The surface that this binder covers is mostly nonpolar: the edge of a few strands and the loops beside them, rich in proline and valine, with a few charged residues close by. It belongs to an IPT/TIG domain-containing protein from an unclassified Streptomyces, and the sequence shown may be only one domain of it. IPT/TIG domains have an immunoglobulin-like fold built from strands. The target reads: MPASHPAGDARDTPCSHGTRTTHGPTHHYTYLAVPAVSSLNPSSGPALGGTAVTLTGSGLTYADEVRFGSVPVPFTAVSDTQIIAVAPAGVPGTVTVVVRTPAGTASGIPYQYVT

In the strands, the target residues in question are G50, T51, D64, F75, T76, I84, V86, A87 and R100. In the loops they are L48, G49, V71, P72, V73, P74, P88 and A89. What should a small helical protein of 94 residues offer such a surface? The starting design, our first baseline, is: SERRRLLREALEERKTSVRQFAADARREGRPILADIIEAFVAEAENRLNSPLESDIDRAERNLDGLHANLSPYPRYRHLSRRQRYLERLRRRQQ

Structure prediction before any mutation:
């Protein structure tokens, strides 16, 4: 049988990924880069929604929310530079697409809802 | 906890909508869309098994996203008991 689960992860085991040690008197912190989105493909779609939109940028691996305007949407982080998200139904006009990670929120980028 | 239980109930009801949506999307030649929606449900389910509150928060955001994407379409609209209750309250306030 494969032993694919991490051992002792909930215990007092030090991590080697630049995270703090649990018993050290001082921890080293690394600031993660704030995410950025540089383009959408497509940058427009039907007001009914359902368009698969590829967001291209940086720092996207740990994205935990994507919104079109105020609406959170299903998405998958494909890589550190790409997310594929599903545009929701909306009102014709422009909304701002935003990506959030633990390191911060990417500056918004416009998406056009067309009739 | 009560929050986890309510979120799991909402997730189970949403799975029916997602199953229908994904099948239709694949039939219409959009398999990537189906895969994304199914993965989003699976992620929420896995996170609801975690003891961490941050995972529960993420699962709730996933459920909000699924609701927002499917609820405008009557074919895929399956409201949870909680959401049906909230909808009734909103209508009575009008």
């Amino acid at each position: 049988m494969p032993a694919s689960h991490p051992a002792g992860d909930a215990r007092d085991t030090p991590c080697s990924h630049g995270t703090r040690t649990t018993h050290g008197p001082t921890h080293h912190y690394t600031y993660l880069a704030v995410p950025a989105v540089s383009s959408l493909n497509p940058s427009s779609g039907p007001a009914l929604g359902g368009t698969a939109v590829t967001l291209t940028g940086s720092g996207l691996t740990y994205a935990d929310e994507v919104r079109f305007g105020s609406v959170p949407v299903p998405f998958t982080a494909v890589s550190d530079t790409q997310i594929i998200a599903v545009a929701p139904a909306g009102v014709p006009g422009t909304v701002t697409v935003v990506v959030r990670t633990p390191a911060g929120t990417a500056s918004g980028i416009p998406y056009q809802y067309v009739t | 906890s009560e929050r986890r239980r309510l979120l799991r109930e909402a997730l189970e009801e949403r799975k029916t909508s997602v199953r229908q949506f994904a099948a239709d999307a694949r039939r219409e030649g959009r398999p990537i869309l189906a895969d994304i929606i199914e993965a989003f449900v699976a992620e929420a389910e896995n996170r609801l098994n975690s003891p961490l509150e941050s995972d529960i928060d993420r699962a709730e955001r996933n459920l909000d996203g699924l609701h927002a994407n499917l609820s405008p379409y009557p074919r895929y609209r399956h409201l949870s008991r909680r959401q049906r209750y909230l909808e009734r309250l909103r209508r009575r306030q009008q």

Structures and verdicts here all come from computation; nobody has measured whether any change helps or harms binding. Each variant is compared with the baseline and replaces it only if it is predicted to do better. The starting design itself has no dependable modelled placement on the target, so at first we know a residue's place in the binder but not what it touches.

Take two changes in the binder's third helix, R58T and D64E. The first swaps a long, positively charged side chain for a small polar one; the second keeps the negative charge and lengthens its arm. Neither old residue has a contact we can trust. What is the binding consequence of this variant for the target?

Result: Reduced binding, by prediction, so the baseline stays. T58 and E64 have no reliable contacts either. Losing the positive charge at 58 may matter, but the model gives no interface to test that against.

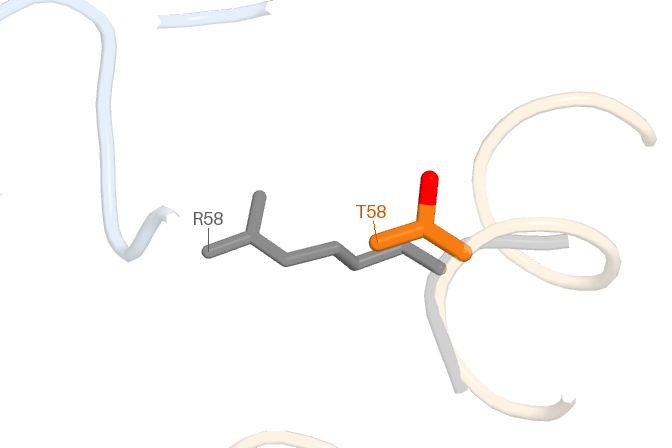
Close-up of R58T, with the old side chain in gray, the new one in orange and the target in blue; no target residue is close enough to be drawn. These views use one predicted model apiece and draw its polar contacts as dashes; the discussion ignores those that don't recur across predictions.

Now the second helix, with I37T and F40D. One change trims a greasy side chain to a small polar one, and the other replaces an aromatic ring with a negative charge. What I37 and F40 touch in the baseline is still unknown. Is the pair an upgrade?

Result: No, a predicted downgrade, and the baseline is kept. T37 and D40 gain no trustworthy contacts. A plausible reading is that polar and charged groups suit a nonpolar surface, or a helix's own packing, less well than the originals.

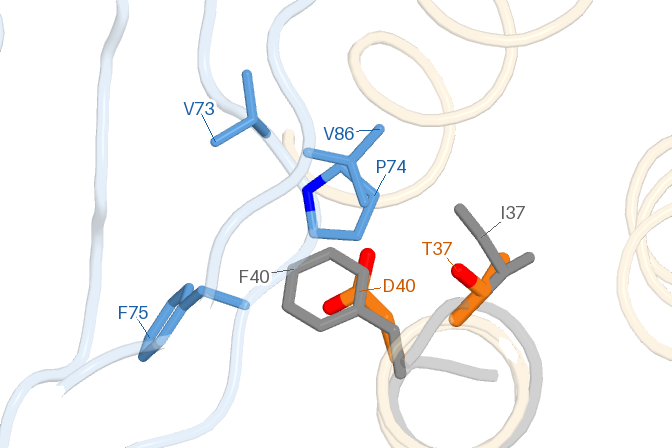
Close-up of F40D and I37T, with V73, P74, F75 and V86 of the target.

Next come three changes together: D64A and L66Q in the third helix, and Y73L in the loop that follows it. A charge goes, a nonpolar side chain becomes polar, and an aromatic ring with a hydroxyl becomes a plain hydrocarbon. None of the old residues has a settled contact. Is this variant a weaker or stronger partner for the target?

Result: Weaker, it appears from the modelling, and the baseline does not move. A64, Q66 and L73 have no dependable contacts, and with three changes at once the blame cannot be assigned.

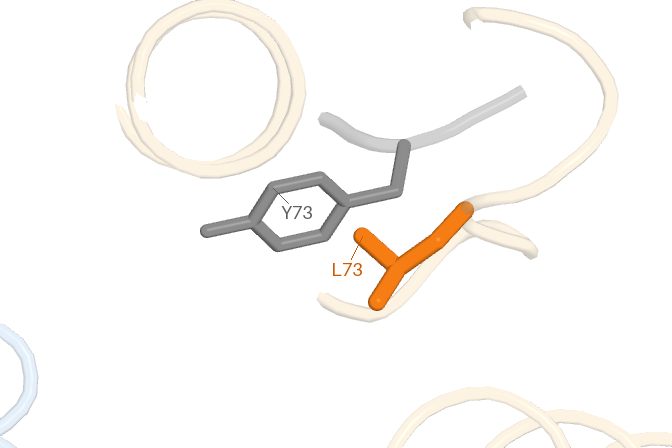
Close-up of Y73L, with no target residue close enough to be drawn.

Stay in the third helix for G65E and N69I. Glycine has no side chain, and glutamate puts a long, charged one in its place; at 69, a polar side chain becomes a branched, greasy one. The baseline tells us nothing firm about either position's partners. Is binding lost with G65E and N69I?

Result: Yes, binding is predicted to decline, and the baseline carries on. Neither new residue settles into a clear contact. A large charged group where there was none may be the harder change to absorb, but the two are not tested apart.

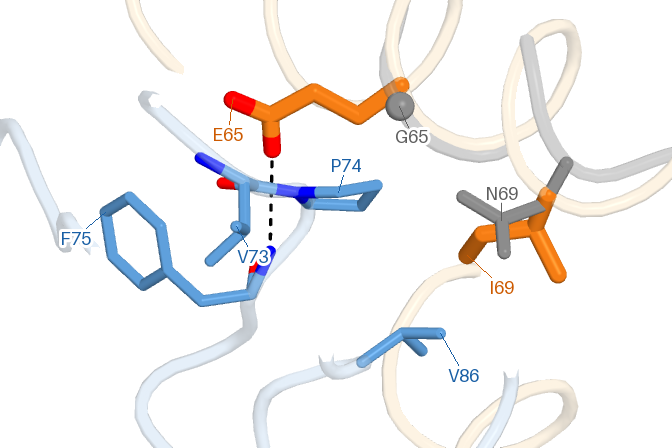
Close-up of N69I and G65E, with V73, P74, F75 and V86 of the target.

What about mostly greasy replacements? L33I and A39L sit in the second helix, R58I in the third. L33I only reshapes a side chain, A39L adds bulk, and R58I trades a charge for a hydrocarbon. The old residues again have no contacts to report. What does this variant do to binding?

Result: Reduced binding, according to the prediction; the baseline holds. I33, L39 and I58 show no reliable contacts. Extra nonpolar surface evidently isn't enough here, and the model doesn't show why.

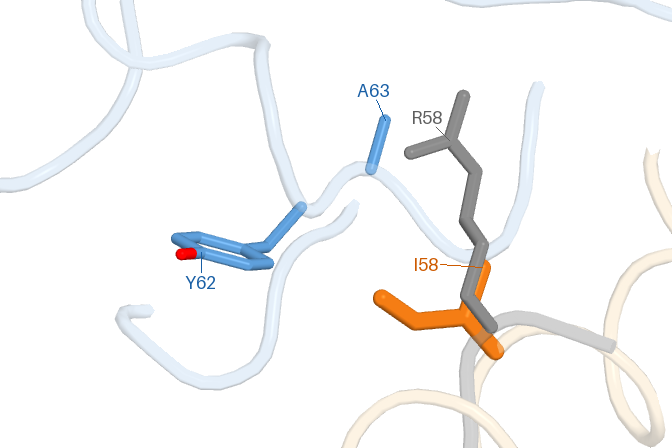
Close-up of R58I, with Y62 and A63 of the target.

Consider two gentler changes, I37L in the second helix and L66F in the third. Both keep the side chain nonpolar: the first moves a branch, the second brings in an aromatic ring. I37 and L66 have no known partners in the baseline. Is this an upgrade?

Result: No, a downgrade, as far as the model can tell, so the baseline remains. L37 and F66 have no trustworthy contacts. Since polarity hardly changes, shape or size may be what counts, though no contact confirms it.

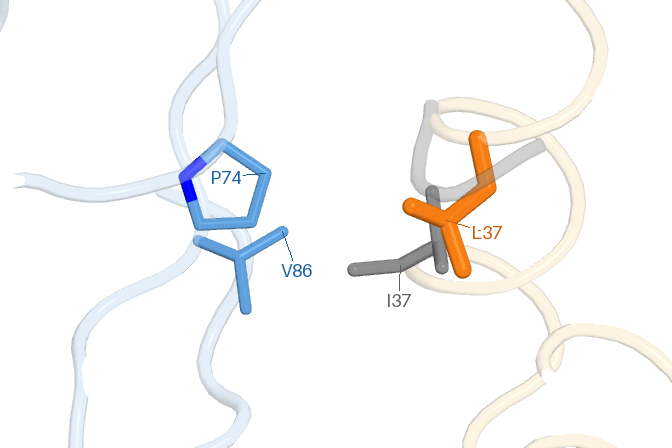
Close-up of I37L, with P74 and V86 of the target.

Here is another trio: L33V in the second helix, with G65F and N69S in the third. Valine is a little smaller than leucine, phenylalanine is far larger than glycine, and serine is a shorter polar residue than asparagine. None of the originals has an assigned contact. Weaker or stronger?

Result: Weaker, it appears, on the computed ranking. The baseline is unchanged. V33, F65 and S69 find no dependable partners. The big ring at 65 may be hard to accommodate, but its two companions keep that a guess.

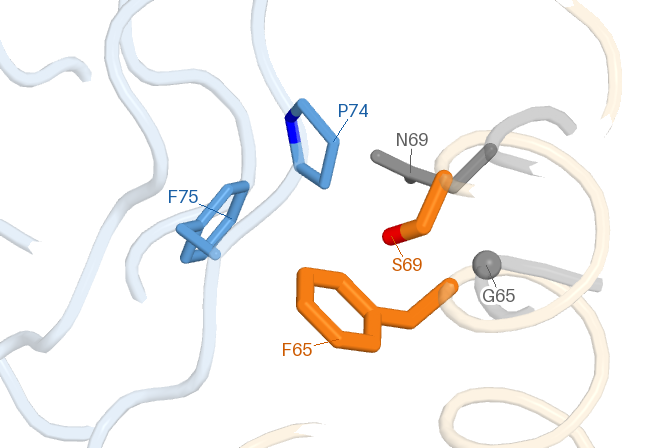
Close-up of G65F and N69S, with P74 and F75 of the target.

R58V and N69V put valine at two positions of the third helix, replacing a positive charge and a polar amide with small, greasy branches. The baseline still offers no firm view of what R58 or N69 meets. Is binding lost with this variant?

Result: Yes, a decline is predicted, and the baseline stays in place. Neither valine has a reliable contact. Both changes remove polar character, which may cost the helix something, but the contacts cannot say what.

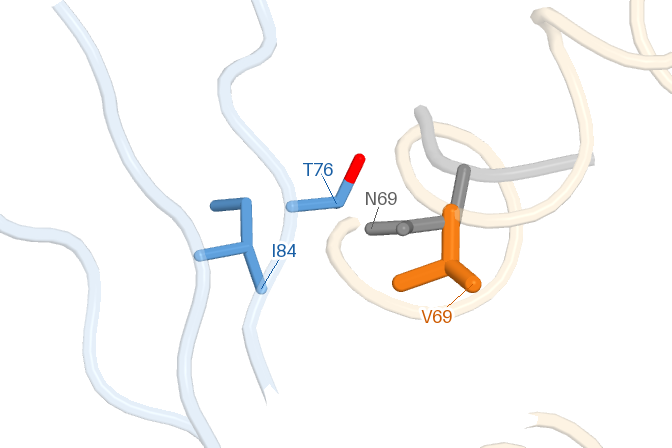
Close-up of N69V, with T76 and I84 of the target.

Suppose polarity is kept at 58 and a charge is added nearby. R58N replaces arginine with a shorter, neutral polar residue, and A68E, also in the third helix, turns a small nonpolar residue into a negatively charged one. No old contact is known for either. What is the consequence for the target?

Result: Reduced binding once more, by prediction, with the baseline kept. N58 and E68 have no settled contacts. Both changes make the helix less positive, which may be unhelpful, though this is inferred from charge alone.

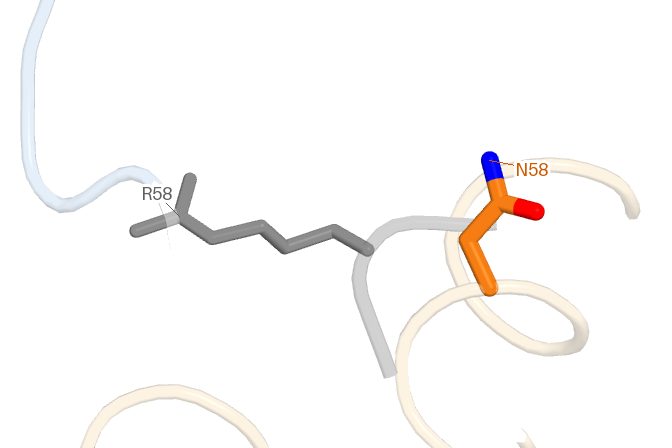
Close-up of R58N, with no target residue close enough to be drawn.

Now a single change, E43K, in the second helix. A negative charge becomes a positive one on a side chain of similar length. E43 has no contact we can rely on. Is E43K an upgrade?

Result: Yes, a predicted upgrade, and this variant becomes the new baseline. K43 now grazes F75 of the target, and the binder as a whole has a modelled placement to examine. The reversed charge may suit the surroundings better, but so light a touch hardly explains the gain by itself.

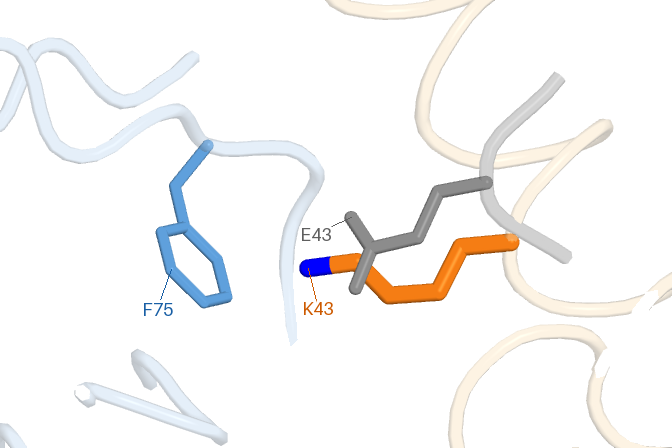
Close-up of E43K, with F75 of the target.

With contacts to look at, try K43R in the second helix, G65D in the third and Y73T in the loop after it. In the baseline, K43 brushes F75 of the target and G65 brushes the target's P72. Y73 does more: it rests against L48 of the target, and its side chain hydrogen-bonds to that residue's backbone. Is the variant a weaker or stronger partner?

Result: Much weaker, it appears from the prediction, so the baseline with K43 stands. None of the three new residues has a dependable contact. Threonine is smaller than tyrosine and lacks its ring, so losing Y73's hold on L48 is a likely part of the cost, but the three changes can't be separated.

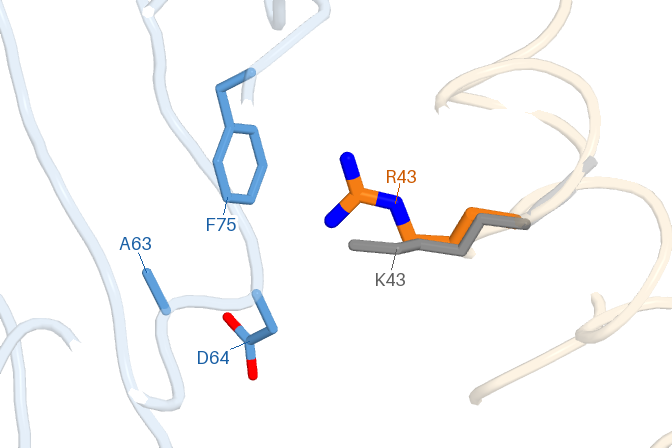
Close-up of K43R, with A63, D64 and F75 of the target.

Next, I37M in the second helix and G65A in the third. I37 lies against P74 of the target, while G65 only just reaches the target's P72. Methionine is a longer, more flexible nonpolar residue, and alanine adds a single methyl group. Is binding lost with these changes?

Result: No, it's gained, and by a large predicted margin; the variant becomes the baseline. M37 keeps P74, and A65 now sits against P72 and V73 of the target. Nearby, L33 gains A52, I36 gains V86 but gives up T76, and F40 trades V73 for F75. R58 also moves out of the neighborhood of the target's R100, a like charge. A small nonpolar group at 65 probably fits well here, though M37 may deserve a share.

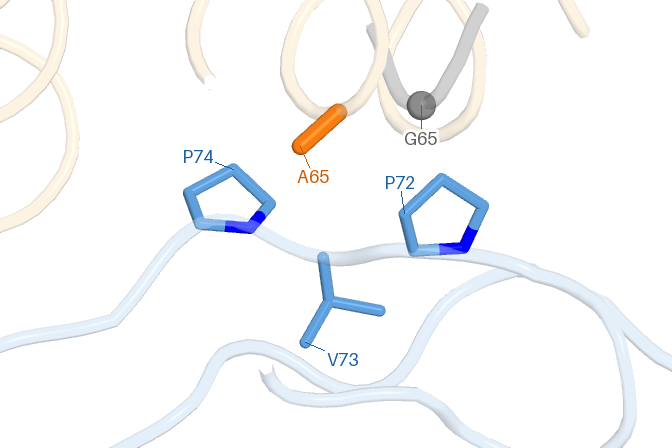
Close-up of G65A, with P72, V73 and P74 of the target.

One change alone now: L66M, in the third helix. L66 packs against P74 of the target. Methionine is also nonpolar, but it is unbranched and more flexible. What does L66M do to binding?

Result: Strongly reduced binding, by prediction, and the baseline keeps L66. M66 has no lasting contact with the target. There are gains elsewhere: I36 meets T76, and N69 meets V86 and hydrogen-bonds to the backbone of A87. They evidently don't compensate, and the lost grip on P74 is the likely reason.

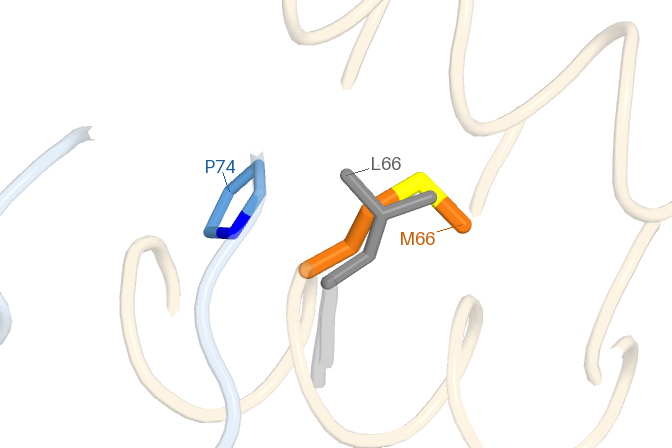
Close-up of L66M, with P74 of the target.

Another single change is A65E, in the same helix. A65 nestles against P72 and V73 of the target, and glutamate would bring length and a negative charge to that spot. Is it an upgrade?

Result: No, a large downgrade in the predictions, and the baseline retains A65. The binder's E65 still touches P72 but loses V73, and it ends up near the target's own E65. L66 also loses P74. Two negative charges close together repel, which is the probable cause.

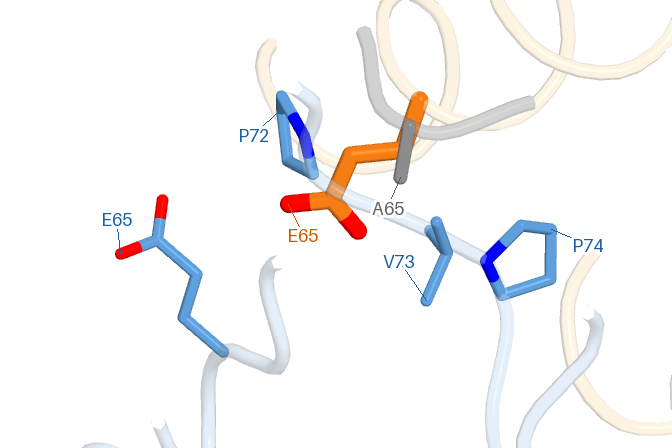
Close-up of A65E, with E65, P72, V73 and P74 of the target.

If charge is unwelcome at 65, what about bulk without charge? A65L starts from the same contacts with P72 and V73 of the target and offers a larger nonpolar side chain. Is the variant weaker or stronger?

Result: Far weaker, it appears from the modelling, and the baseline is unchanged. L65 keeps P72 and V73 and even adds P74. Meanwhile N69 loses its side-chain hydrogen bond to the backbone of V86, and the binder's P72 comes away from A89 of the target. The extra size probably disturbs the fit around it, so more contact at one position is not a better interface.

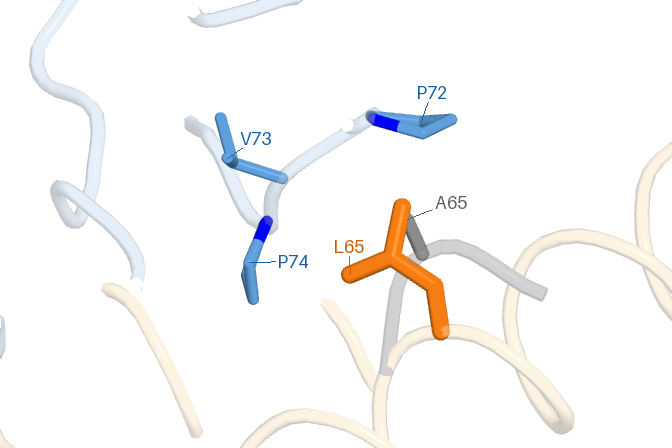
Close-up of A65L, with P72, V73 and P74 of the target.

Three changes in the third helix follow: R61S, A68M and N69Y. R61 sits near the target's R100, positive beside positive. A68 touches P72 of the target. N69 packs against P74, and its side chain hydrogen-bonds to the backbone of V86. Is binding lost with this trio?

Result: Yes, a decline is predicted, so the baseline stays. S61 has no steady contact, which removes the like-charge pair. M68 reaches V71 and P72, and Y69 spreads over P74, V86, A87 and P88, while L33 loses A52. On paper much of this looks favorable, and the contacts do not explain the poorer ranking.

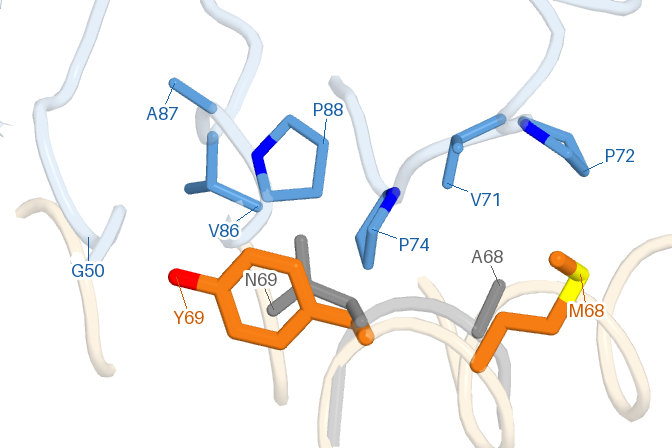
Close-up of N69Y and A68M, with G50, V71, P72, P74, V86, A87 and P88 of the target.

Now I36V in the second helix, N69F in the third and R90Y in the fourth. I36 packs against P74, F75, I84 and V86 of the target. N69 has the contacts just described, with P74 and the backbone of V86. R90 has no steady contact with the target. What is the consequence of this variant?

Result: Enhanced binding, by prediction, and it becomes the baseline. V36 keeps F75, I84 and V86 and exchanges P74 for T76. F69 gives up the hydrogen bond but lies against P74, V86, A87 and P88. Y90 still touches nothing steadily, and L33 loses A52. A nonpolar ring plausibly suits this greasy patch, but Y69 reached the same residues in a variant that ranked worse, so the credit remains shared.

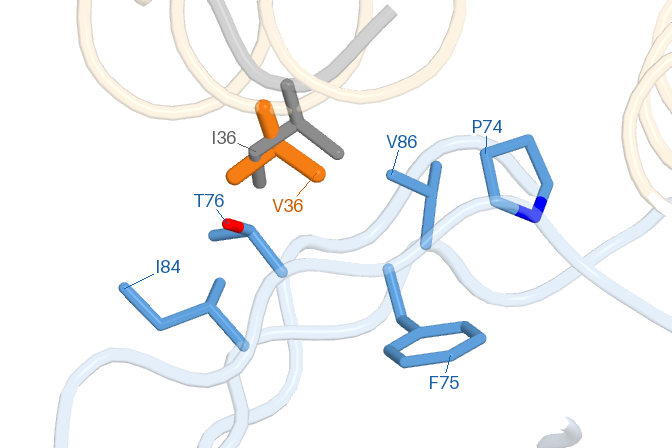
Close-up of I36V, with P74, F75, T76, I84 and V86 of the target.

Try A39Y in the second helix with Y73S in the loop after the third. A39 just brushes T76 of the target; Y73's side chain hydrogen-bonds to the backbone of L48. One position gains a large aromatic ring and the other loses one. Is this an upgrade?

Result: No, a predicted downgrade, and the baseline holds. Y39 packs against T76, but S73 has no steady contact. The whole binder shifts: R58 gains a salt bridge with D64 of the target, and the binder's P72 leaves A89. Serine is much shorter than tyrosine, so the lost bond to L48 is a likely cost, though A39Y may contribute.

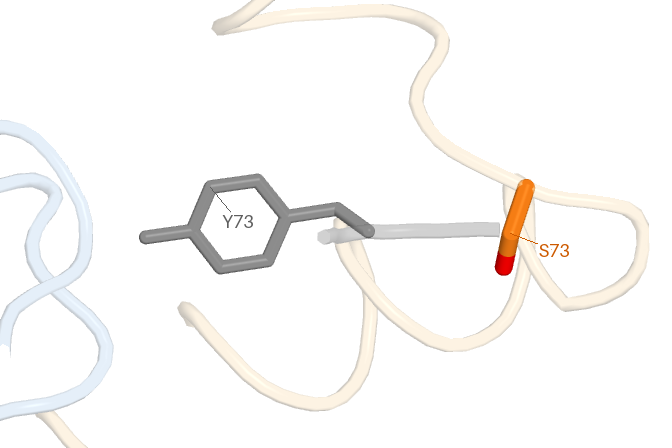
Close-up of Y73S, with no target residue close enough to be drawn.

Finally, take F40M in the second helix, L52F in the loop before the third, and Y73L in the loop after it. F40 packs against P74 and F75 of the target, L52 has no steady contact, and Y73 holds the backbone of L48 through its side chain. Is the variant a weaker or stronger partner?

Result: Weaker, it appears by computation, and the baseline is retained. M40 keeps both P74 and F75, and F52 still touches nothing steadily. L73 loses the hydrogen bond, which a hydrocarbon side chain cannot make. V36 swaps T76 for P74, and the binder's P72 again loses A89. The missing bond is the clearest loss, but three changes came together.

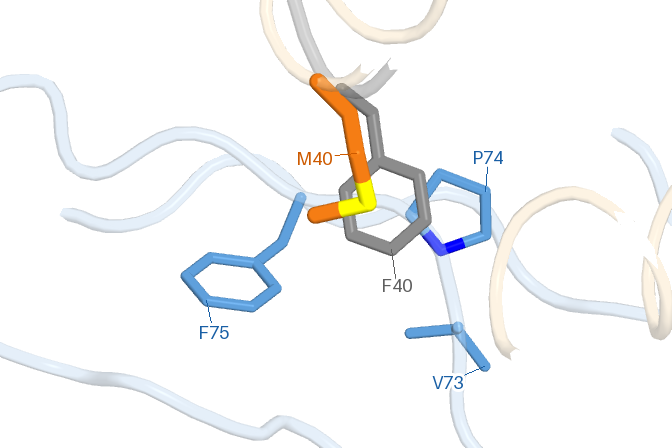
Close-up of F40M, with V73, P74 and F75 of the target.

The best design overall is therefore the baseline that carries E43K, I37M, G65A, I36V, N69F and R90Y. It is predicted to be far better than the start, and its modelled interface is now a confident one. Its sequence is: SERRRLLREALEERKTSVRQFAADARREGRPILADVMEAFVAKAENRLNSPLESDIDRAERNLDALHAFLSPYPRYRHLSRRQRYLERLYRRQQ

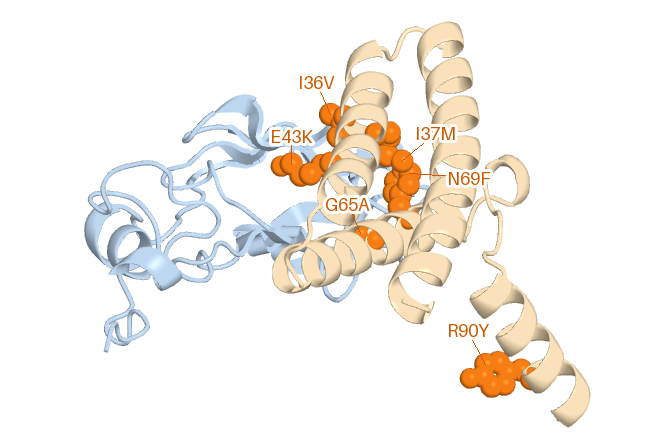
The whole final complex, with the target in pale blue, the binder in pale orange and the side chains that differ from the start as orange spheres.

So what does this target want from a binder? The predictions favor two helices laying nonpolar side chains over its proline- and valine-rich surface. From the second helix, I32 and L33 meet I84 and V86, V36 covers F75, T76, I84 and V86, and M37 and F40 hold P74, with F40 also on F75. From the third, L66 holds P74, and F69 spans P74, V86, A87 and P88.

Position 65 calls for something small and nonpolar. Alanine sits well against P72 and V73, while glutamate and leucine, each tried alone, are predicted to do far worse. Position 66 favors leucine, since even methionine loses P74. Position 73 favors tyrosine, whose side chain bonds to the backbone of L48; threonine, serine and leucine all ranked worse there, though always alongside other changes. Nearby, the binder's P72 rests on A89, and R30 adds a side-chain hydrogen bond to the backbone of G50.

Some lessons stay tentative. K43 ranked better than E43 when changed alone, yet its contact is slight. The gains at 36, 37 and 69 came in company. R61 still sits near the target's R100, an apparent flaw, but the one variant that removed it changed two other positions and ranked worse. What the predictions advise against is clearest at 65: avoid negative charge near the target's E65, and avoid bulk where a methyl group already fits.